# Nanobody substitutions against a YbaB/EbfC family protein

The target was a YbaB/EbfC DNA-binding family protein from Pseudonocardiaceae.

Target sequence: MAADESMRQVEDAVELAVRRDEQFTEARRQIDALTATERSPGGAMEVTVGSDGNVLDVRCTDQINTLSPREIADTVRSCVQRAQAGIAREVERILRATAPGDPLTEHLVANAHQAFPAPAPDEPAPEVQTSAPGRRRIGGPGNDGDDPDDDWNGRPVLSRTPR

Starting nanobody, numbered sequentially along the chain: QVQLVESGGGLVQPGGSLRLSCAASGRLFGYLADIVMAWFRQAPGQGLEAVATIRLYDGSTYYADSVKGRFTISRDNSKNTLYLQMNSLRAEDTAVYYCAAFPVLFDETDYWGQGTLVTVSS

A model of the two together, with the target as the first chain:
């Protein structure tokens, strides 16, 4: 008798708060299918995350060889963070389209941004430390006898280092 | 795997106080969840009794009449930890106390801790 009454009180409290909401079922499906992909500045790395923030894929280019171990770690962290923030933005868009003005929507949106915070607005791009191997220099070859292709990053992986 | 772990139980004299904690691990509460958290208790030889609940999204609470005014449920969102402050303890509060979480927006599994023993005795 006392146990039955306590369980009813739990059921009543849960029923007041509990909702199976069919309108959120489609939103859940859309969100579960989300992925986000971010590329590092300079193109050394590309990271893809899923809707729960897990890393699904990491791809590197030859430009990874111009980065120190610390730079690689910072680049991974930054790419993951930006990709996860992209997930939060898409989750927000889906939830607000599903139930605009619903206080539960605002709660879920806040949770998403708490789970995947955006980078600080003035966070610098990952630094690229070039141990510029690659150029022929006096005291050695000038930055490789080959011409550099340093048109956009200032450093030539691109080529010809000579040296 | 999701886990709830209770702590803070022990032996205390009548009129005393204890604060129970329940730590949640991992991704117990994904960001797309509406959750009611609760404390239950089971005295020796008795059935399970709901003690207090809190809904995380709006902070609304409910208390069993037997504990109202003496117990307070609360949560530290930054630490993902649930608390039960138990004051003015009585012998009849002796029980194993369980933490539970009910993800209630979708039809998902409830989570239960393993319990912590509270003994109120002279």
């Amino acid at each position: 008798m006392a146990a039955d009454e306590s369980m009813r009180q739990v059921e009543d409290a849960v029923e007041l708060a509990v909702r199976r909401d069919e309108q959120f079922t489609e939103a859940r499906r859309q969100i579960d299918a989300l992925t986000a992909t971010e590329r590092s500045p300079g193109g050394a790395m590309e990271v893809t995350v899923g809707s729960d923030g897990n890393v699904l894929d990491v791809r590197c280019t030859d430009q990874i060889n111009t980065l120190s171990p610390r730079e690689i770690a910072d680049t991974v962290r930054s790419c993951v963070q930006r990709a996860q923030a992209g997930i939060a933005r898409e989750v927000e868009r889906i939830l607000r389209a599903t139930a605009p003005g619903d206080p539960l929507t605002e709660h879920l949106v806040a949770n998403a941004h708490q789970a995947f915070p955006a980078p600080a607005p003035d966070e610098p791009a990952p630094e690229v430390q070039t141990s510029a191997p690659g150029r022929r220099r006096i005291g050695g070859p000038g930055n490789d006898g080959d011409d550099p292709d340093d048109d956009w990053n200032g450093r030539p992986v691109l080529s010809r280092t000579p040296r | 795997q999701v886990q709830l772990v209770e702590s803070g139980g022990g032996l205390v004299q009548p009129g005393g106080s204890l604060r129970l904690s329940c730590a949640a691990s991992g991704r117990l509460f994904g960001y797309l969840a509406d959750i009611v958290m609760a404390w239950f208790r089971q005295a020796p030889g008795q059935g399970l009794e709901a003690v207090a609940t809190i809904r995380l999204y709006d902070g609304s609470t409910y208390y069993a009449d037997s504990v109202k005014g003496r117990f307070t449920i609360s949560r530290d969102n930054s630490k993902n930890t649930l608390y039960l402050q138990m004051n003015s303890l009585r012998a009849e509060d002796t029980a194993v106390y369980y933490c539970a979480a009910f993800p209630v927006l979708f039809d998902e599994t409830d989570y239960w801790g393993q319990g912590t023993l509270v003994t109120v005795s002279s």

Nothing was assayed; all structures and effects on binding were model predictions.

## Design 1: Y57H and P103D

With Y57H and P103D, the binder's predicted hold on the target was much stronger. In CDR2, Y57 had rested against target P103, L104 and H107, and the smaller histidine kept the latter two. The binder's own position 103, in CDR3, had no lasting contact before or after. The pose shifted, bringing binder A24, L28 and I35 against target W152. Neither substitution could be credited alone, and both entered the working design.

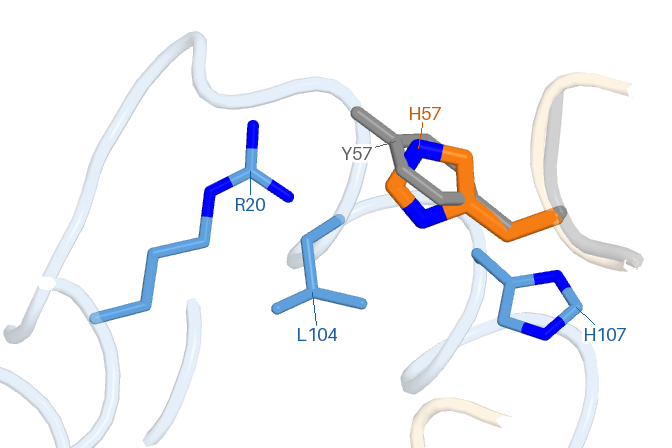
Binder Y57H near target R20, L104 and H107 (blue), with the old side chain in gray, the new in orange and the previous binder laid onto the new pose. Each close-up shows one of several predicted models, with close polar atoms joined by dashes; a bond that most other predictions lack is treated as absent in the text.

## Design 2: Y31S

For Y31S, predicted affinity fell sharply relative to the working design. In CDR1, Y31 had packed against target V91, N111, A112, A115 and F116. It also hydrogen-bonded to the backbone of target S51 and, through its own backbone, to N111. The serine variant could not be placed reliably, probably because so short a side chain left this largely nonpolar pocket empty.

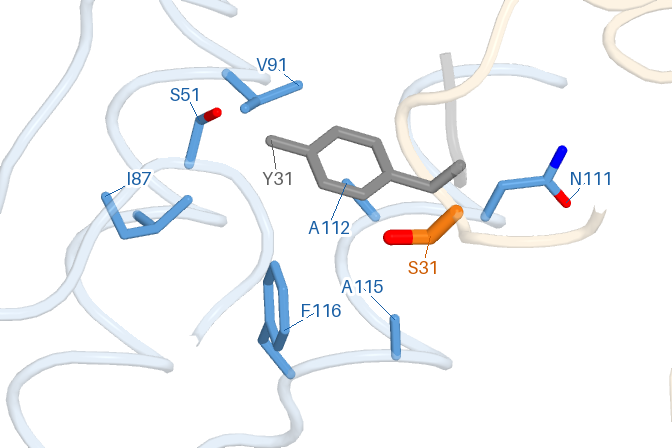
Binder Y31S with target S51, V91, N111, A112, A115 and F116.

## Design 3: D34Y and V104A

The modelled interaction between the target and the D34Y, V104A variant suffered badly. Binder D34 in CDR1 had touched target L104, and binder V104 in CDR3 had touched target A17. No dependable pose emerged, so added bulk at one site could not be separated from lost packing at the other.

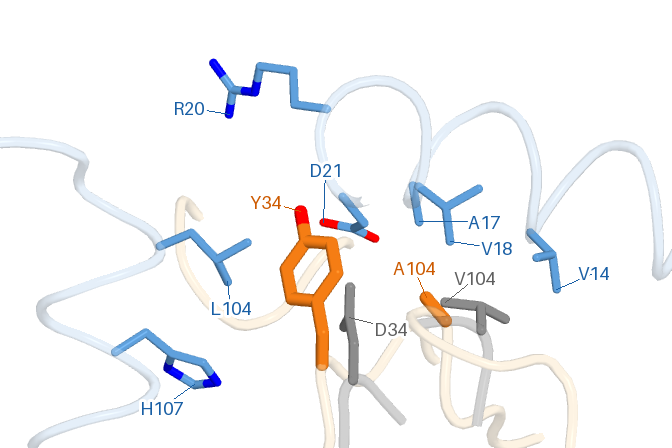
Binder D34Y and V104A with target A17, R20, D21, L104 and H107.

## Design 4: L28M

After L28M, the complex was expected to form about as readily as before. The CDR1 leucine had lain against target W152, whereas methionine found no stable partner. In the shifted pose, binder I35 also left W152, while binder F40 gained target S6 and Q9. These changes may have offset each other. The working design kept L28.

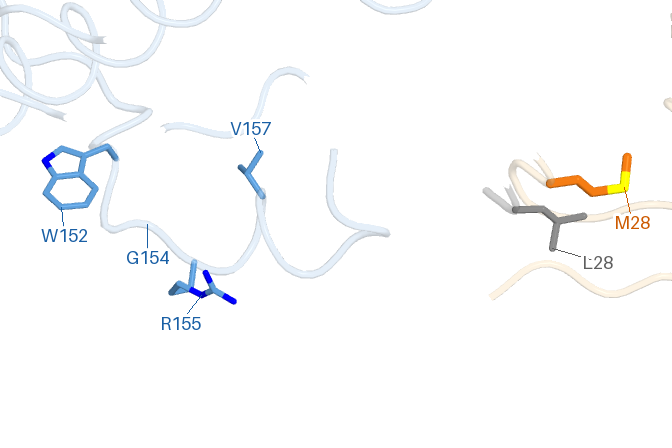
Binder L28M with target W152, G154, R155 and V157.

## Design 5: D107R

In the D107R variant, the binder's computed grip was stronger. The CDR3 aspartate had made no persistent contact, but arginine packed against target M7 and E11 and formed a salt bridge with E11. Its length and positive charge plausibly suited this acidic neighbour. The pose also moved, bringing binder V36 against target V10 and V14. D107R joined the working design.

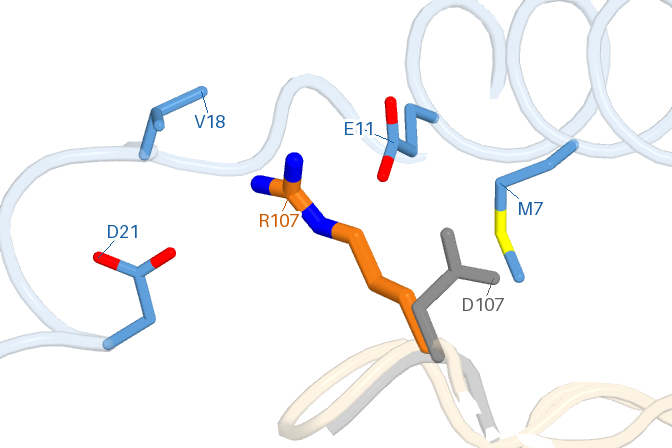
Binder D107R with target M7, E11, V18 and D21.

## Design 6: L32F and F106W

For L32F with F106W, predicted affinity dropped far below that of the working design. In CDR1, phenylalanine kept the leucine's contacts with target R28, I31 and L95 and added F24, A27, L108 and I138. In CDR3, tryptophan kept target F24 and R28 and added T25.

These wider contacts did not explain the result. The larger rings may have disturbed the fit elsewhere: binder F102 lost target S6, and binder R27 approached the like-charged target R163.

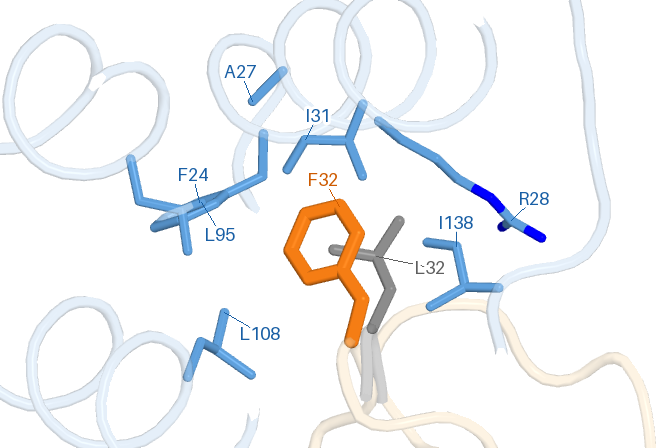
Binder L32F with target F24, R28, I31, L95 and L108, the previous binder laid onto the new pose.

## Design 7: L105W

The target's predicted interaction with the L105W variant suffered greatly. The CDR3 leucine had sat against target F24, while tryptophan lay against target R20 and R28. As the pose changed, binder L32 lost its packing against target R28 and L95. The indole was probably too large for the leucine's place, and new backbone hydrogen bonds elsewhere did not appear to compensate.

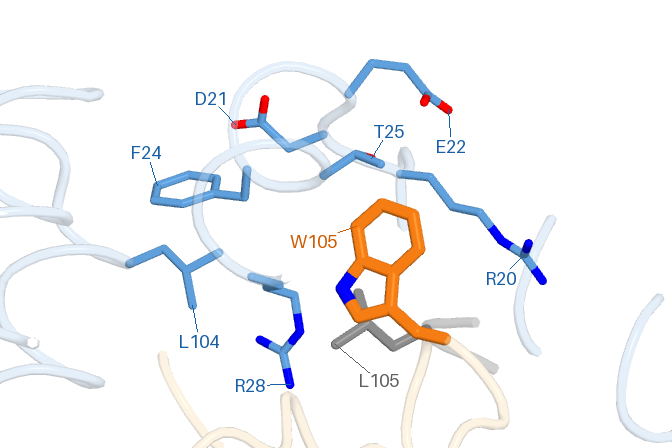
Binder L105W with target R20, D21, F24, R28 and L104.

## Design 8: Y31L and R107Q

With Y31L and R107Q, the complex was expected to form far less readily. Of the tyrosine's partners, leucine reached only target A112. Glutamine still touched target M7, but a neutral hydrogen bond replaced the salt bridge to E11. Either loss could have contributed.

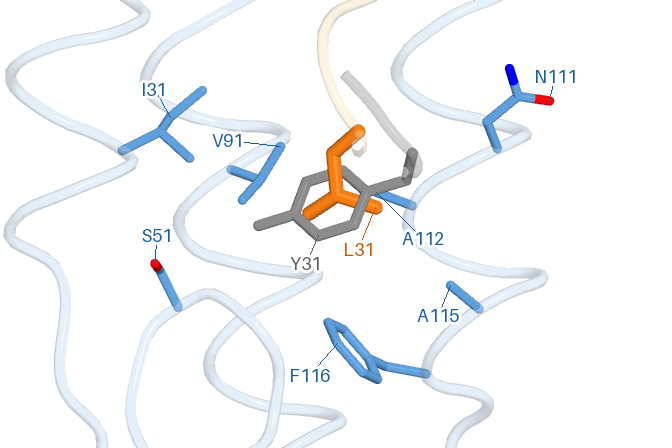
Binder Y31L with target S51, V91, N111, A112 and F116.

## Design 9: Y31V

In the Y31V variant, the modelled hold on the target was much weaker. Valine kept target V91 and A112 in a shifted pose, but lost the remaining packing and the hydrogen bonds to S51 and N111. Alongside Y31S, this suggested that neither a small hydroxyl group nor a small hydrophobic side chain could stand in for tyrosine.

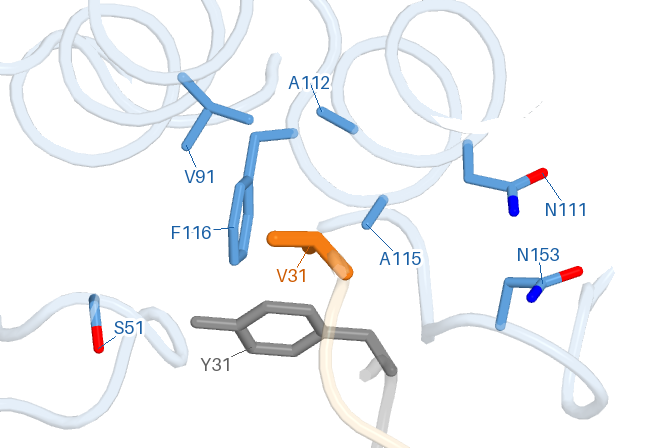
Binder Y31V with target S51, V91, N111, A112, A115 and F116.

## Design 10: A33S and L105S

For A33S with L105S, computed affinity fell steeply. Binder position 33, in CDR1, only grazed the target around H107 and L108 with either side chain. Serine at binder position 105 gave up target F24 and merely brushed A17, D21 and L104. The pose shifted, and binder L32 and V36 lost packing too. Removing the leucine seemed the likelier cause, although that change was not isolated.

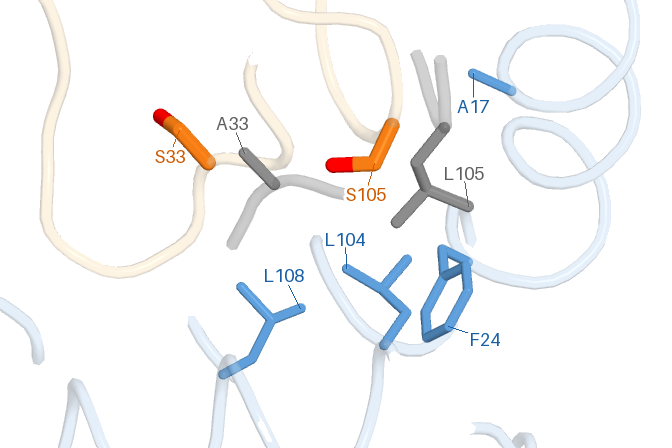
Binder A33S and L105S with target A17, F24, L104 and L108.

## Design 11: Y31V and H57S

The predicted interaction with the Y31V, H57S variant deteriorated markedly. Binder V31 touched only target A112. Binder H57 had contacted target P103, L104 and H107 in the working design, and serine retained only H107. Since Y31V alone had already been very costly, the effect of H57S remained unclear.

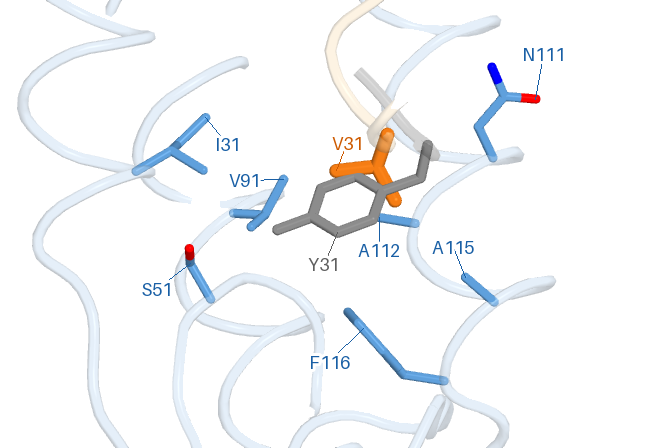
Binder Y31V with target I31, S51, V91, A112 and F116.

## Design 12: H57F

After H57F, the complex was predicted to form about as easily as with the working design. Phenylalanine covered the same target residues, P103, L104 and H107, suggesting that histidine's polar nitrogens were dispensable there. The working design kept H57.

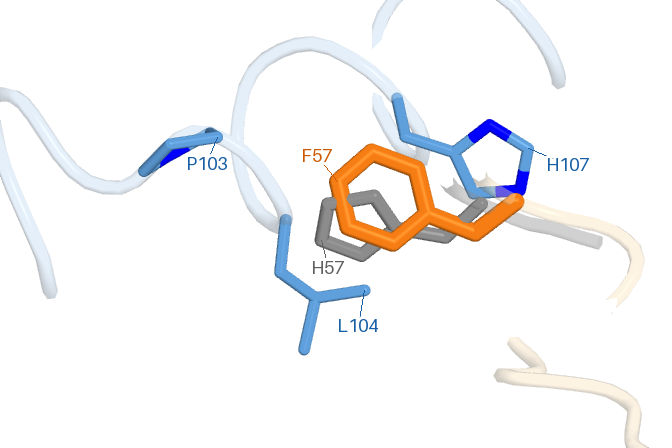
Binder H57F with target P103, L104 and H107.

## Design 13: F102S

In the F102S variant, the binder's predicted hold was weaker. The CDR3 phenylalanine had leaned on target S6, M7 and V10, while serine made no sustained contact. The pose moved, and binder V36 lost target V10 and V14. The ring probably helped secure the target's N-terminal stretch.

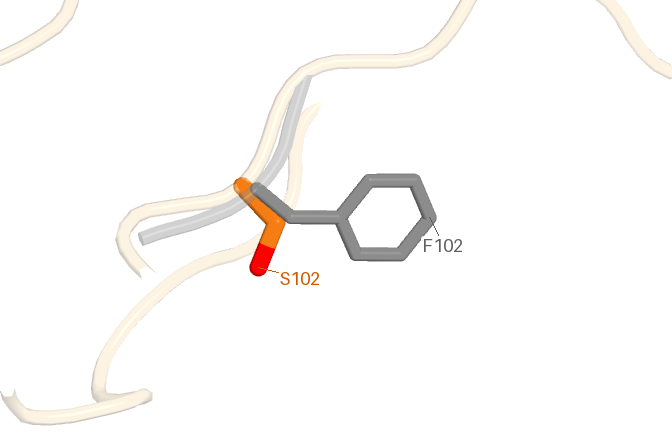
Binder F102S, with the previous binder laid onto the new pose.

## Design 14: H57M

For H57M, predicted affinity rose relative to the working design. Methionine met target P103, L104 and H107, just as histidine had, while the pose shifted and binder Y98 and W112 left target M1. The contacts alone did not explain the gain, though a flexible nonpolar chain may have fitted this helical surface better than either the histidine or phenylalanine ring. H57M was carried forward.

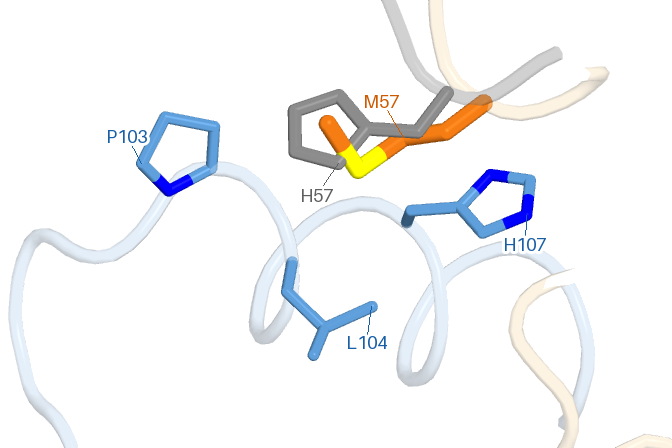
Binder H57M with target P103, L104 and H107.

## Design 15: F106Y and E108L

The modelled interaction with the F106Y, E108L variant suffered heavily. In CDR3, F106 had packed against target F24 and R28, and tyrosine kept only R28. Binder E108 had formed a salt bridge with that arginine, which the uncharged leucine could not replace. The shifted pose also parted binder L32 from target L95. Lost aromatic packing and lost charge pairing were both plausible causes.

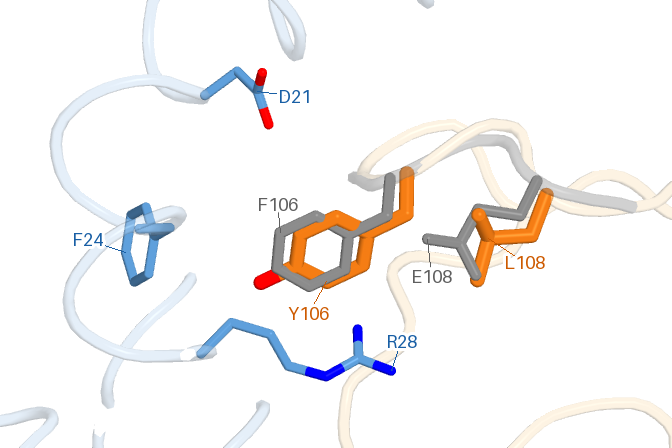
Binder F106Y and E108L with target D21, F24 and R28.

## What the predictions favored

Design 14 was the best overall, carrying Y57M, P103D and D107R relative to the start. Its predicted binding was far better than the starting design's, and its interface was modelled with confidence.

Final sequence: QVQLVESGGGLVQPGGSLRLSCAASGRLFGYLADIVMAWFRQAPGQGLEAVATIRLMDGSTYYADSVKGRFTISRDNSKNTLYLQMNSLRAEDTAVYYCAAFDVLFRETDYWGQGTLVTVSS

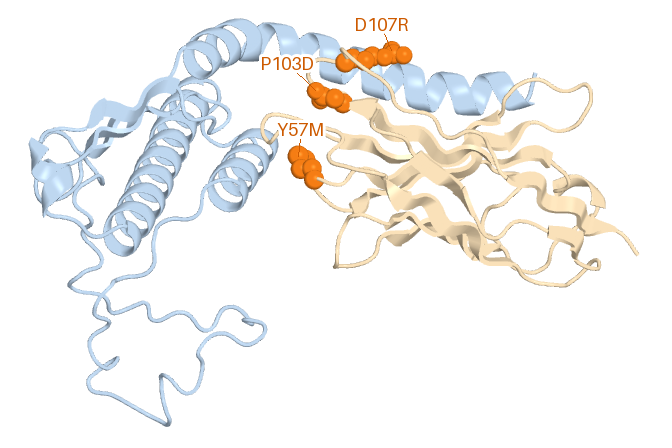
The final complex, with the target in pale blue, the binder in pale orange and the side chains that differ from the start as orange spheres.

The predictions most clearly favored tyrosine at binder position 31, filling the pocket around target V91, A112 and F116 while hydrogen-bonding to S51. At binder position 57, they preferred methionine to histidine or phenylalanine against target P103, L104 and H107.

Binder L32, L105 and F106 supplied nonpolar packing around target F24, R28, I31 and L95, with binder E108 pairing with R28. Binder D34 against target L104 and framework F40 against target V10 added to the interface. The comparisons also favored arginine over aspartate at binder position 107 and phenylalanine over serine at 102, although neither was among the final model's main contacts.

The predictions argued against shrinking binder Y31 or F102 and against putting tryptophan at 105. They also disfavored enlarging binder L32 and F106 together, and the pairs D34Y with V104A, A33S with L105S, and F106Y with E108L, without resolving each substitution's share.